# Substitutions in a nanobody modelled against lumazine synthase

The starting design is a 123-residue nanobody (VHH) directed at a bacterial 6,7-dimethyl-8-ribityllumazine synthase. All structures and effects described here come from computation, not measurement.

Target sequence: MSKQTNKTFEGKRDGAGLTIAIAVSRFHSAITKKLLESAKSCLMRHDVTEEEIHVAWVSGAFELPQAVHALAQTGRYDGILPLGCVIRGETPHFDYICQAMTMGITKLSLESDIPIVFGVLTTDTLEQAWARAGLESDKGIEAAEALLDLIHVIRAIQSS

Starting design: QVQLVESGGGLVQAGGSLRLSCAASGATIKFSERTWFRQAPGKEREFVAAVNTKTGRTTYLPSVKGRFTISRDNAKNTVYLQMSSLKPEDTAVYYCGGYENRDSLYYGDDYYWGQGTQVTVSS

The two are predicted to dock like this:
Amino acid sequence: MSKQTNKTFEGKRDGAGLTIAIAVSRFHSAITKKLLESAKSCLMRHDVTEEEIHVAWVSGAFELPQAVHALAQTGRYDGILPLGCVIRGETPHFDYICQAMTMGITKLSLESDIPIVFGVLTTDTLEQAWARAGLESDKGIEAAEALLDLIHVIRAIQSS
Amino acid sequence: QVQLVESGGGLVQAGGSLRLSCAASGATIKFSERTWFRQAPGKEREFVAAVNTKTGRTTYLPSVKGRFTISRDNAKNTVYLQMSSLKPEDTAVYYCGGYENRDSLYYGDDYYWGQGTQVTVSS
């Protein structure tokens, strides 16, 4: 007999029965393909079946919020994972793109009933991005794990 | 038109050394980063090393760190990969790359690639 007395809501890395959408930007495609591979492998290790991982490609990080919005509107997914890579150039372009993309994804995460996490690399250099795409750490794995945790935390809260 | 030309590949015994070179010619393009990738038969192209042309900072694939050194000659617009303690698993076609960030909002590929040079490490 279970009791609903605990006040702590914890996630778990359990993907069984989940359908996940991944929105991926093509700019810096060698890096973003690696992030996608890592995220898919991580989700599958946690029992998301491959056919339940749906991938949408967009041109750049600026388009990620629109793709995430469209995916959320389908009502098909238990979670949405935006992946991308933005690398600083000579002008303020980097700052504007990162701000717009981050604000857009944040707004969607709060307005949507679907868990959304942040899997976009925003770095000063190409070598920094590669370091975080599997050479020193892996943002694709980290974001996929965070998404699974968030799905279950929210479900625990809502079922309480 | 920018051309990247690799040289220095070949057949070498395990434990040996090779030095790859990659000269950039054509239009005057200032790459922000120079890179090396490799591709073994039946595998996807994998990152090997990068150097930032302004700061000199480098990044390496973990399996080659300590054995390979990327360097640049600014006067010759040339990047090098010094490979030592070579192993049979280093056998691949090595591609030189150049990256120039154009601050674009739209789809585009700021990467330039050479044709590749074969490195074969025999046991």

Numbering is sequential along each chain rather than by an antibody scheme, and residues belong to the binder unless marked as the target's. CDR3 lies against the target loops around H28 and I87 to T91. CDR1 and CDR2 meet the target helix bearing L126 and E127, while framework residues F37, F47 and P62 cover target W130 and L135. Each candidate is compared with its parent, the best design up to that point.

## The surface around target H28 and L126

Y99M replaces a CDR3 tyrosine that rests against target H28 and L126. In this variant, predicted recognition of the target is poorer. No reliable pose is obtained, but a flexible thioether may cover these residues less well than a flat ring.

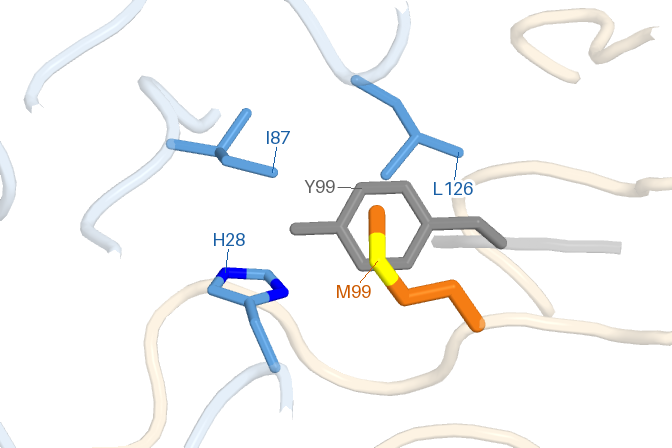
Y99M beside target H28, I87 and L126, with the old side chain gray, the new one orange and target residues blue. Each close-up shows one of several predicted models, with close polar atoms joined by dashes; a bond that most other predictions lack is treated as absent in the text.

T35S removes a methyl group from a CDR1 residue that grazes target L126. Placed in the parent, it shifts predicted binding unfavorably. The binder cannot be positioned with confidence, and so slight an original contact does not explain the loss.

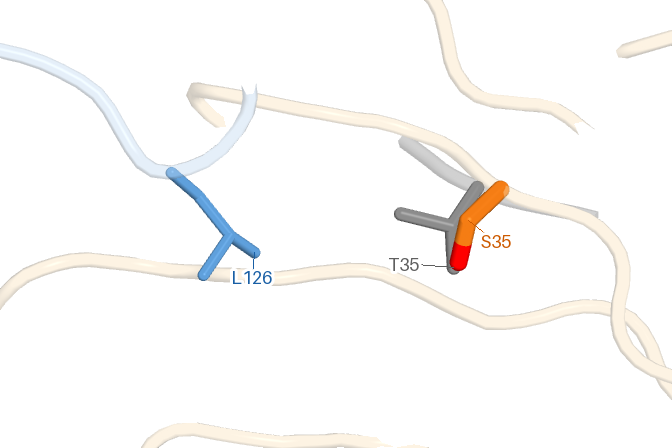
T35S with target L126.

Y99I puts a branched aliphatic side chain in place of the ring against target H28 and L126. In silico, it should lower affinity sharply. The pose is again uncertain; together with Y99M, the result suggests that hydrophobicity alone cannot replace tyrosine.

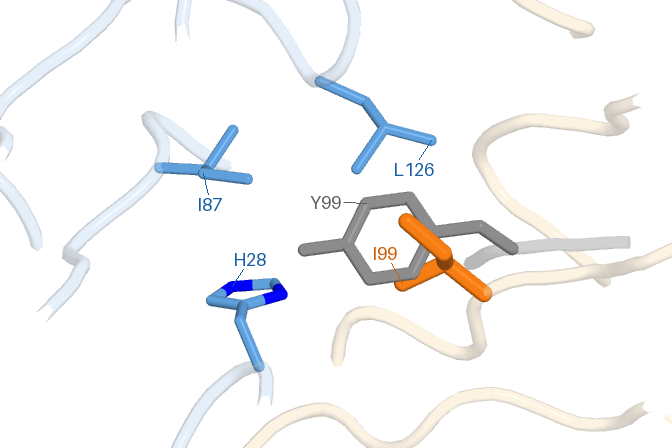
Y99I with target H28, I87 and L126.

E33D shortens a CDR1 glutamate that touches target L126 and hydrogen-bonds to its backbone, close to the like charge of target E127. Once it is introduced, the modelled interaction strengthens, and this candidate becomes the parent. D33 still touches target L126 but bonds to the backbone of target E127. A50 and N52 gain contact with target E127 and T125, respectively, and T59 gains a hydrogen bond to target E136. The shorter acid probably eases repulsion and lets CDR2 settle closer.

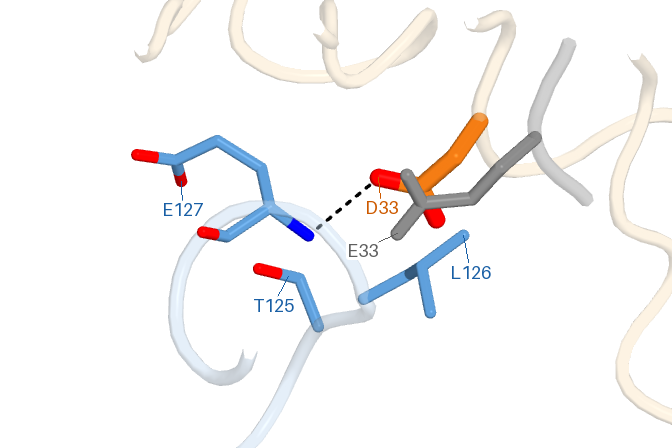
E33D with target T125, L126 and E127.

Y99L+D103Q+Y106S alters CDR3, where Y99 meets target H28 and L126, D103 hydrogen-bonds along target G89 to T91, and Y106 bonds to target E63. The candidate is predicted to be a much worse binder. It has no dependable pose, and the loss cannot be apportioned between removing the rings and lengthening the side chain at 103.

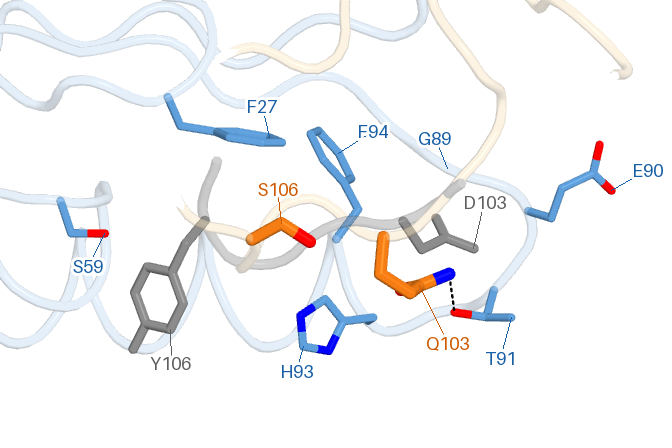
D103Q+Y106S with target F27, S59, G89 to T91, H93 and F94.

D33Y exchanges the aspartate at target L126 and the target E127 backbone for an aromatic residue. Predicted recognition is far poorer in this variant. Y33 touches and hydrogen-bonds to both residues, and F37 reaches target A30, but the CDR2 contacts gained with E33D disappear. The ring seems to make local contacts at the expense of the neighboring loop's fit.

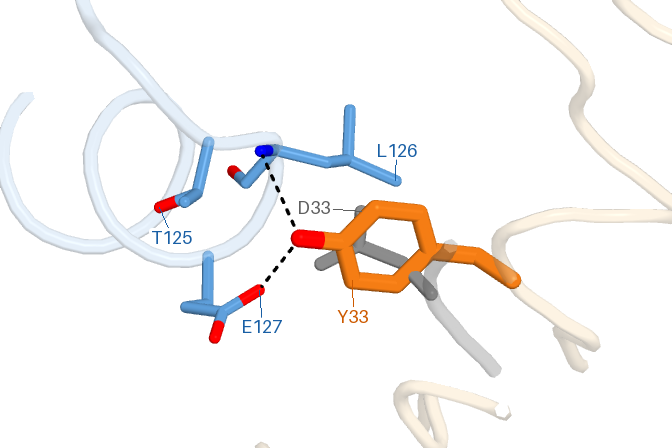
D33Y with target T125, L126 and E127.

T35S, now tested alongside D33, again trims the threonine that brushes target L126. In this parent it shifts computed binding very unfavorably. S35 has no stable target contact, D33 and T59 lose their hydrogen bonds, and A50 leaves target E127. The threonine methyl may help hold the surrounding binding surface in shape.

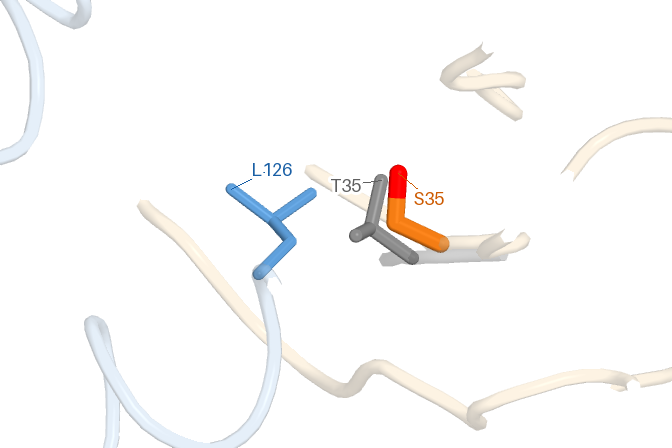
T35S beside target L126.

## CDR3 and the adjoining CDR2 surface

R57Q+T58V+Y106F changes two CDR2 residues that skim target E127, with T58 also near target E136, and removes the hydroxyl from the tyrosine bonded to target E63. In silico, the combination should lower affinity. Q57 lies against target E127, but V58 and F106 make no lasting contact. D33 loses its backbone bond and sits near the charge of target E127, while A50 and N52 lose their packing. The missing hydroxyl may contribute, although no candidate isolates it.

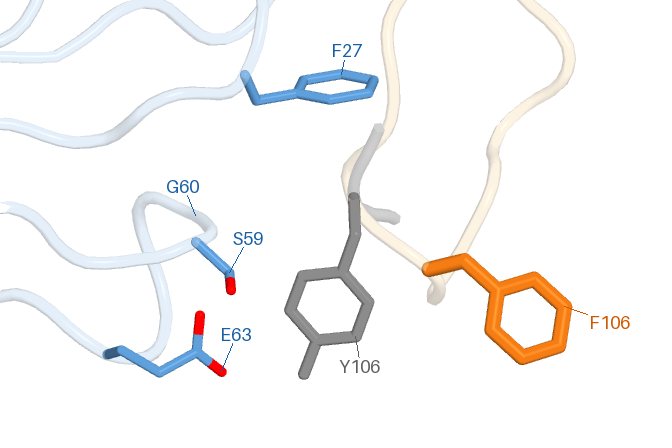
Y106F with target F27, S59, G60 and E63.

Y111L replaces a CDR3 tyrosine that hydrogen-bonds to target H28 and lies against both it and target L126. With leucine introduced, the modelled interaction weakens greatly. L111 only grazes target L126, and T59 loses its bond to target E136. Y99 now bonds to target H28, which apparently cannot make up for the lost ring.

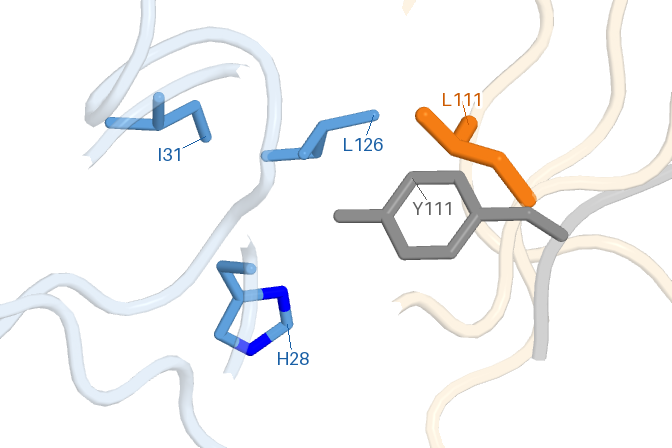
Y111L with target H28, I31 and L126.

S104G removes a CDR3 side chain in marginal contact with target F27 and H93. The change is predicted to be about neutral, and the parent is retained. G104 still brushes target F27, suggesting that the serine adds little.

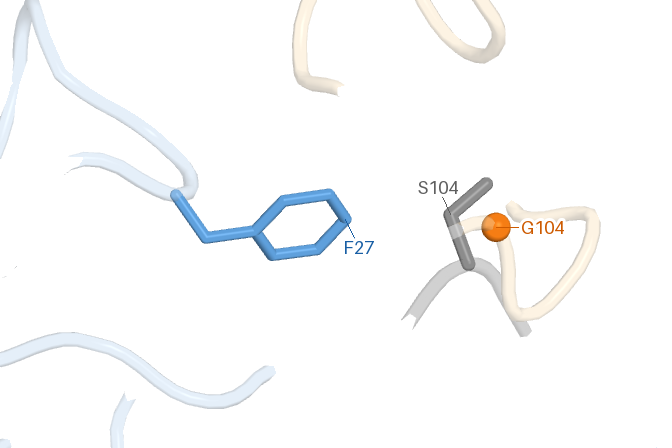
S104G with target F27.

R102K swaps basic residues at a CDR3 position without stable target contact. In this variant, predicted recognition is better, and K102 is carried forward. The lysine has no persistent partner either, so the contacts do not explain the gain.

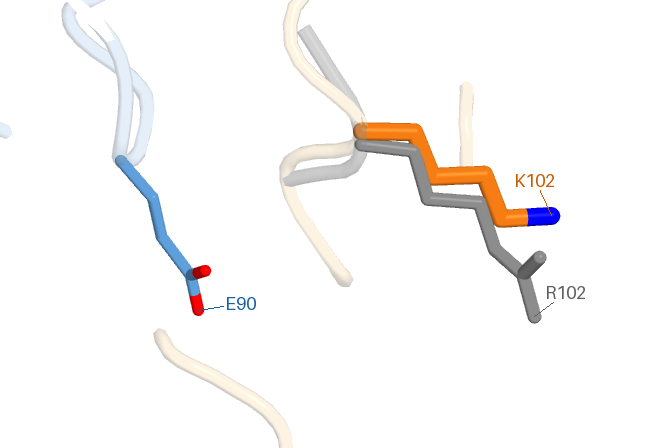
R102K with target E90.

A50V+N101D+L105I alters an alanine now only lightly touching target E127, an asparagine bonded to the backbone of target I87 and R88, and a leucine against target H93 and I97. Placed in the parent, the set leaves predicted binding about where it was and is not kept. V50 packs against target E127, T59 bonds to that residue, and I105 keeps the leucine's partners. D101 stays on target G89 without the backbone bonds, plausibly because aspartate lacks the amide donor. Gains and losses may cancel.

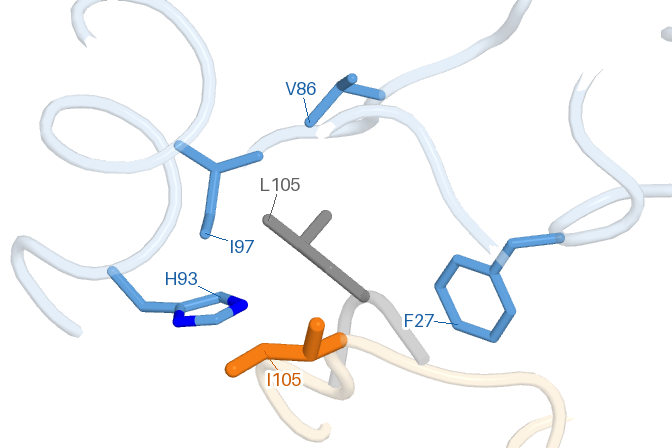
L105I with target F27, V86, H93 and I97.

Y99R+L105Y+Y106M replaces the CDR3 side chains that meet target H28 and L126, target H93 and I97, and target E63, respectively. In silico, it should reduce affinity substantially. All three new residues make only glancing contacts, and the D33 and T59 hydrogen bonds and N52 packing are lost. The result fits the earlier sensitivity of Y99, though any of the substitutions could contribute.

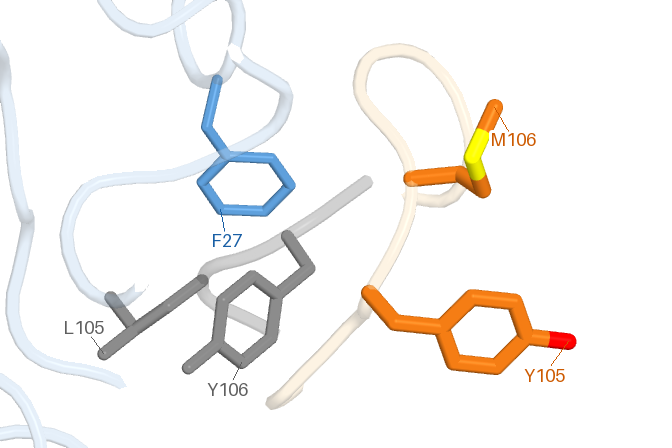
L105Y+Y106M with target F27, the old binder laid onto the new pose.

## CDR1 and CDR2 along the target helix

D33L puts a nonpolar residue of similar shape in place of the aspartate that touches target L126 and bonds to the target E127 backbone. Once it is introduced, the predicted interaction weakens markedly. No trustworthy pose emerges, but leucine's side chain cannot accept a hydrogen bond, so polarity probably matters here as well as size.

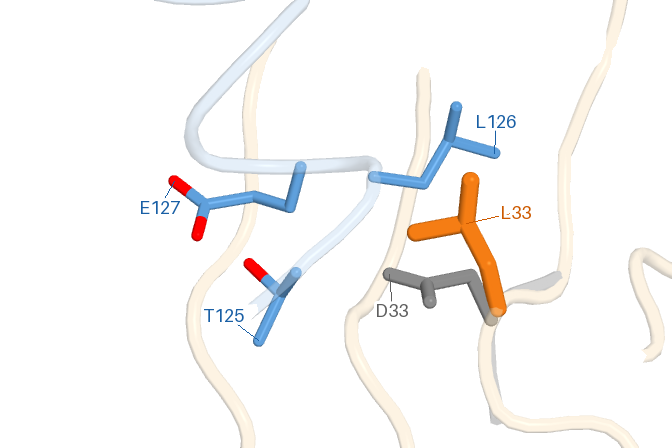
D33L with target T125, L126 and E127, the variant laid onto the earlier design's pose.

D33H places an imidazole at the same site beside target L126 and E127. This candidate is expected to bind far less well. H33 touches target L126 and W130, and both it and N52 hydrogen-bond to target E127. However, N52 leaves target T125, and T59 loses its contacts with target E127 and E136. As with tyrosine, a ring appears to disturb the seating of CDR2.

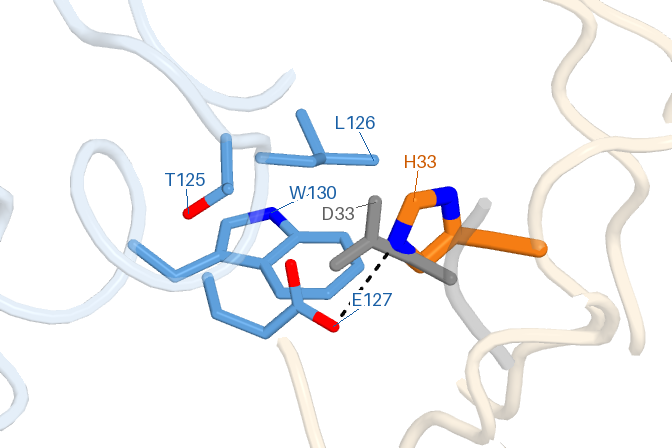
D33H with target T125, L126, E127 and W130.

T53W enlarges a CDR2 residue that has no consistent contact with the target. Predicted recognition is essentially unchanged, and the substitution is not retained. D33 gains a bond to the target L126 backbone, but W53 finds no partner, which probably explains why its bulk is tolerated.

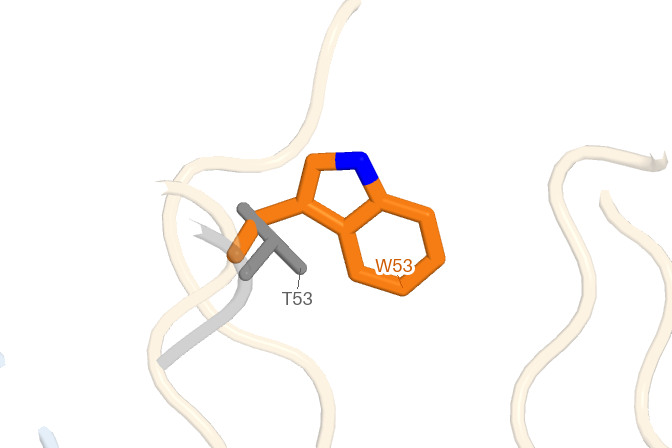
T53W, with no target residue close enough to be drawn.

T59K puts a positive charge where a CDR2 threonine touches target E127 and L135 and bonds to target E136. In the parent, it causes a large unfavorable shift in computed binding. K59 forms a salt bridge with target E136 and touches target E127 and A131. Meanwhile, D33 loses its backbone bond and lies near the charge of target E127, and N52 leaves target T125. Accommodating the long lysine may cost more than the charge pair returns.

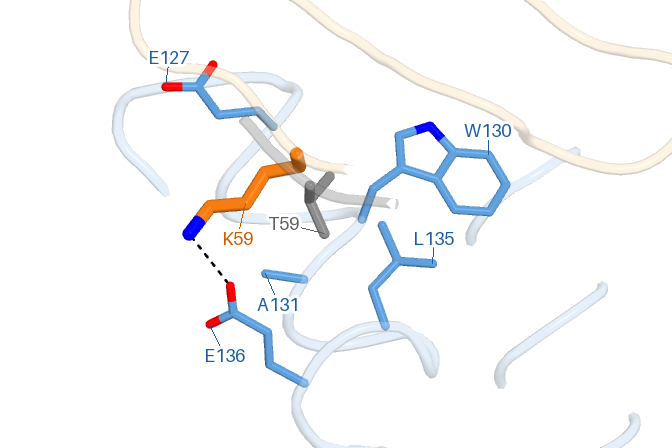
T59K with target E127, W130, A131, L135 and E136.

## CDR3 beside target F27

S104G+Y107P+G108D changes three CDR3 residues around target F27, which Y107 rests against and the other two only skim. In silico, the combination should raise affinity, and it is carried forward. G104 still grazes target F27, P107 packs against target R26 and F27, and D108 hydrogen-bonds to target S29. D103 gives up its contact with target G89 and its bonds to the backbone of target E90 and T91. Since S104G alone is about neutral in an earlier parent, the gain probably involves P107, D108 or both, perhaps through a stiffer loop with a new polar anchor.

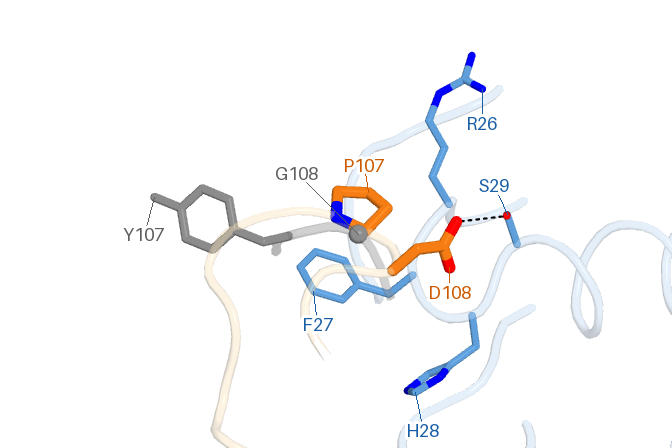
Y107P+G108D with target R26, F27, H28 and S29.

## The whole interface

The best design overall carries E33D+R102K+S104G+Y107P+G108D. It is predicted to bind far better than the starting design, and its interface is modelled with confidence.

Final design: QVQLVESGGGLVQAGGSLRLSCAASGATIKFSDRTWFRQAPGKEREFVAAVNTKTGRTTYLPSVKGRFTISRDNAKNTVYLQMSSLKPEDTAVYYCGGYENKDGLYPDDDYYWGQGTQVTVSS

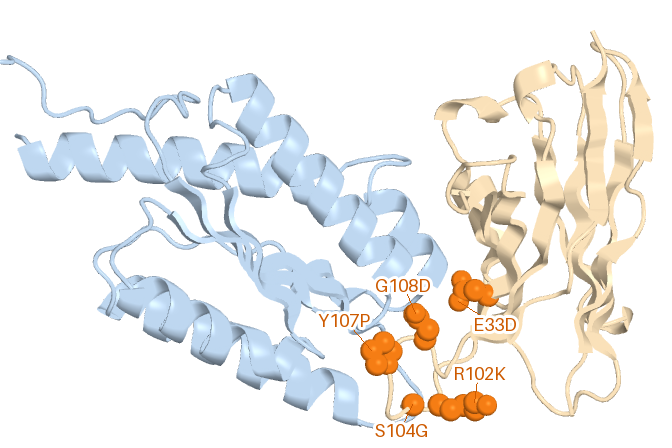
The final complex, with the target pale blue, the binder pale orange and side chains that differ from the start as orange spheres.

The predictions favor tyrosines at binder positions 99 and 111 against target H28 and L126, a short acid at 33 to engage the target E127 backbone, and threonines at 35 and 59. F37, F47 and P62 supply hydrophobic cover for target W130 and L135, although no candidate tests them. In CDR3, N101 and D103 provide hydrogen bonds along target I87 to T91. P107 and D108 are favored as a set with G104 beside target R26 to S29, and lysine is preferred to arginine at 102 for no evident structural reason.

The predictions disfavor rings or leucine at 33, aliphatic replacements at 99 or 111, serine at 35 and lysine at 59. Along the target helix, they favor compact side chains that let CDR1 and CDR2 sit against the target together over larger ones that add a local bond but displace their neighbors.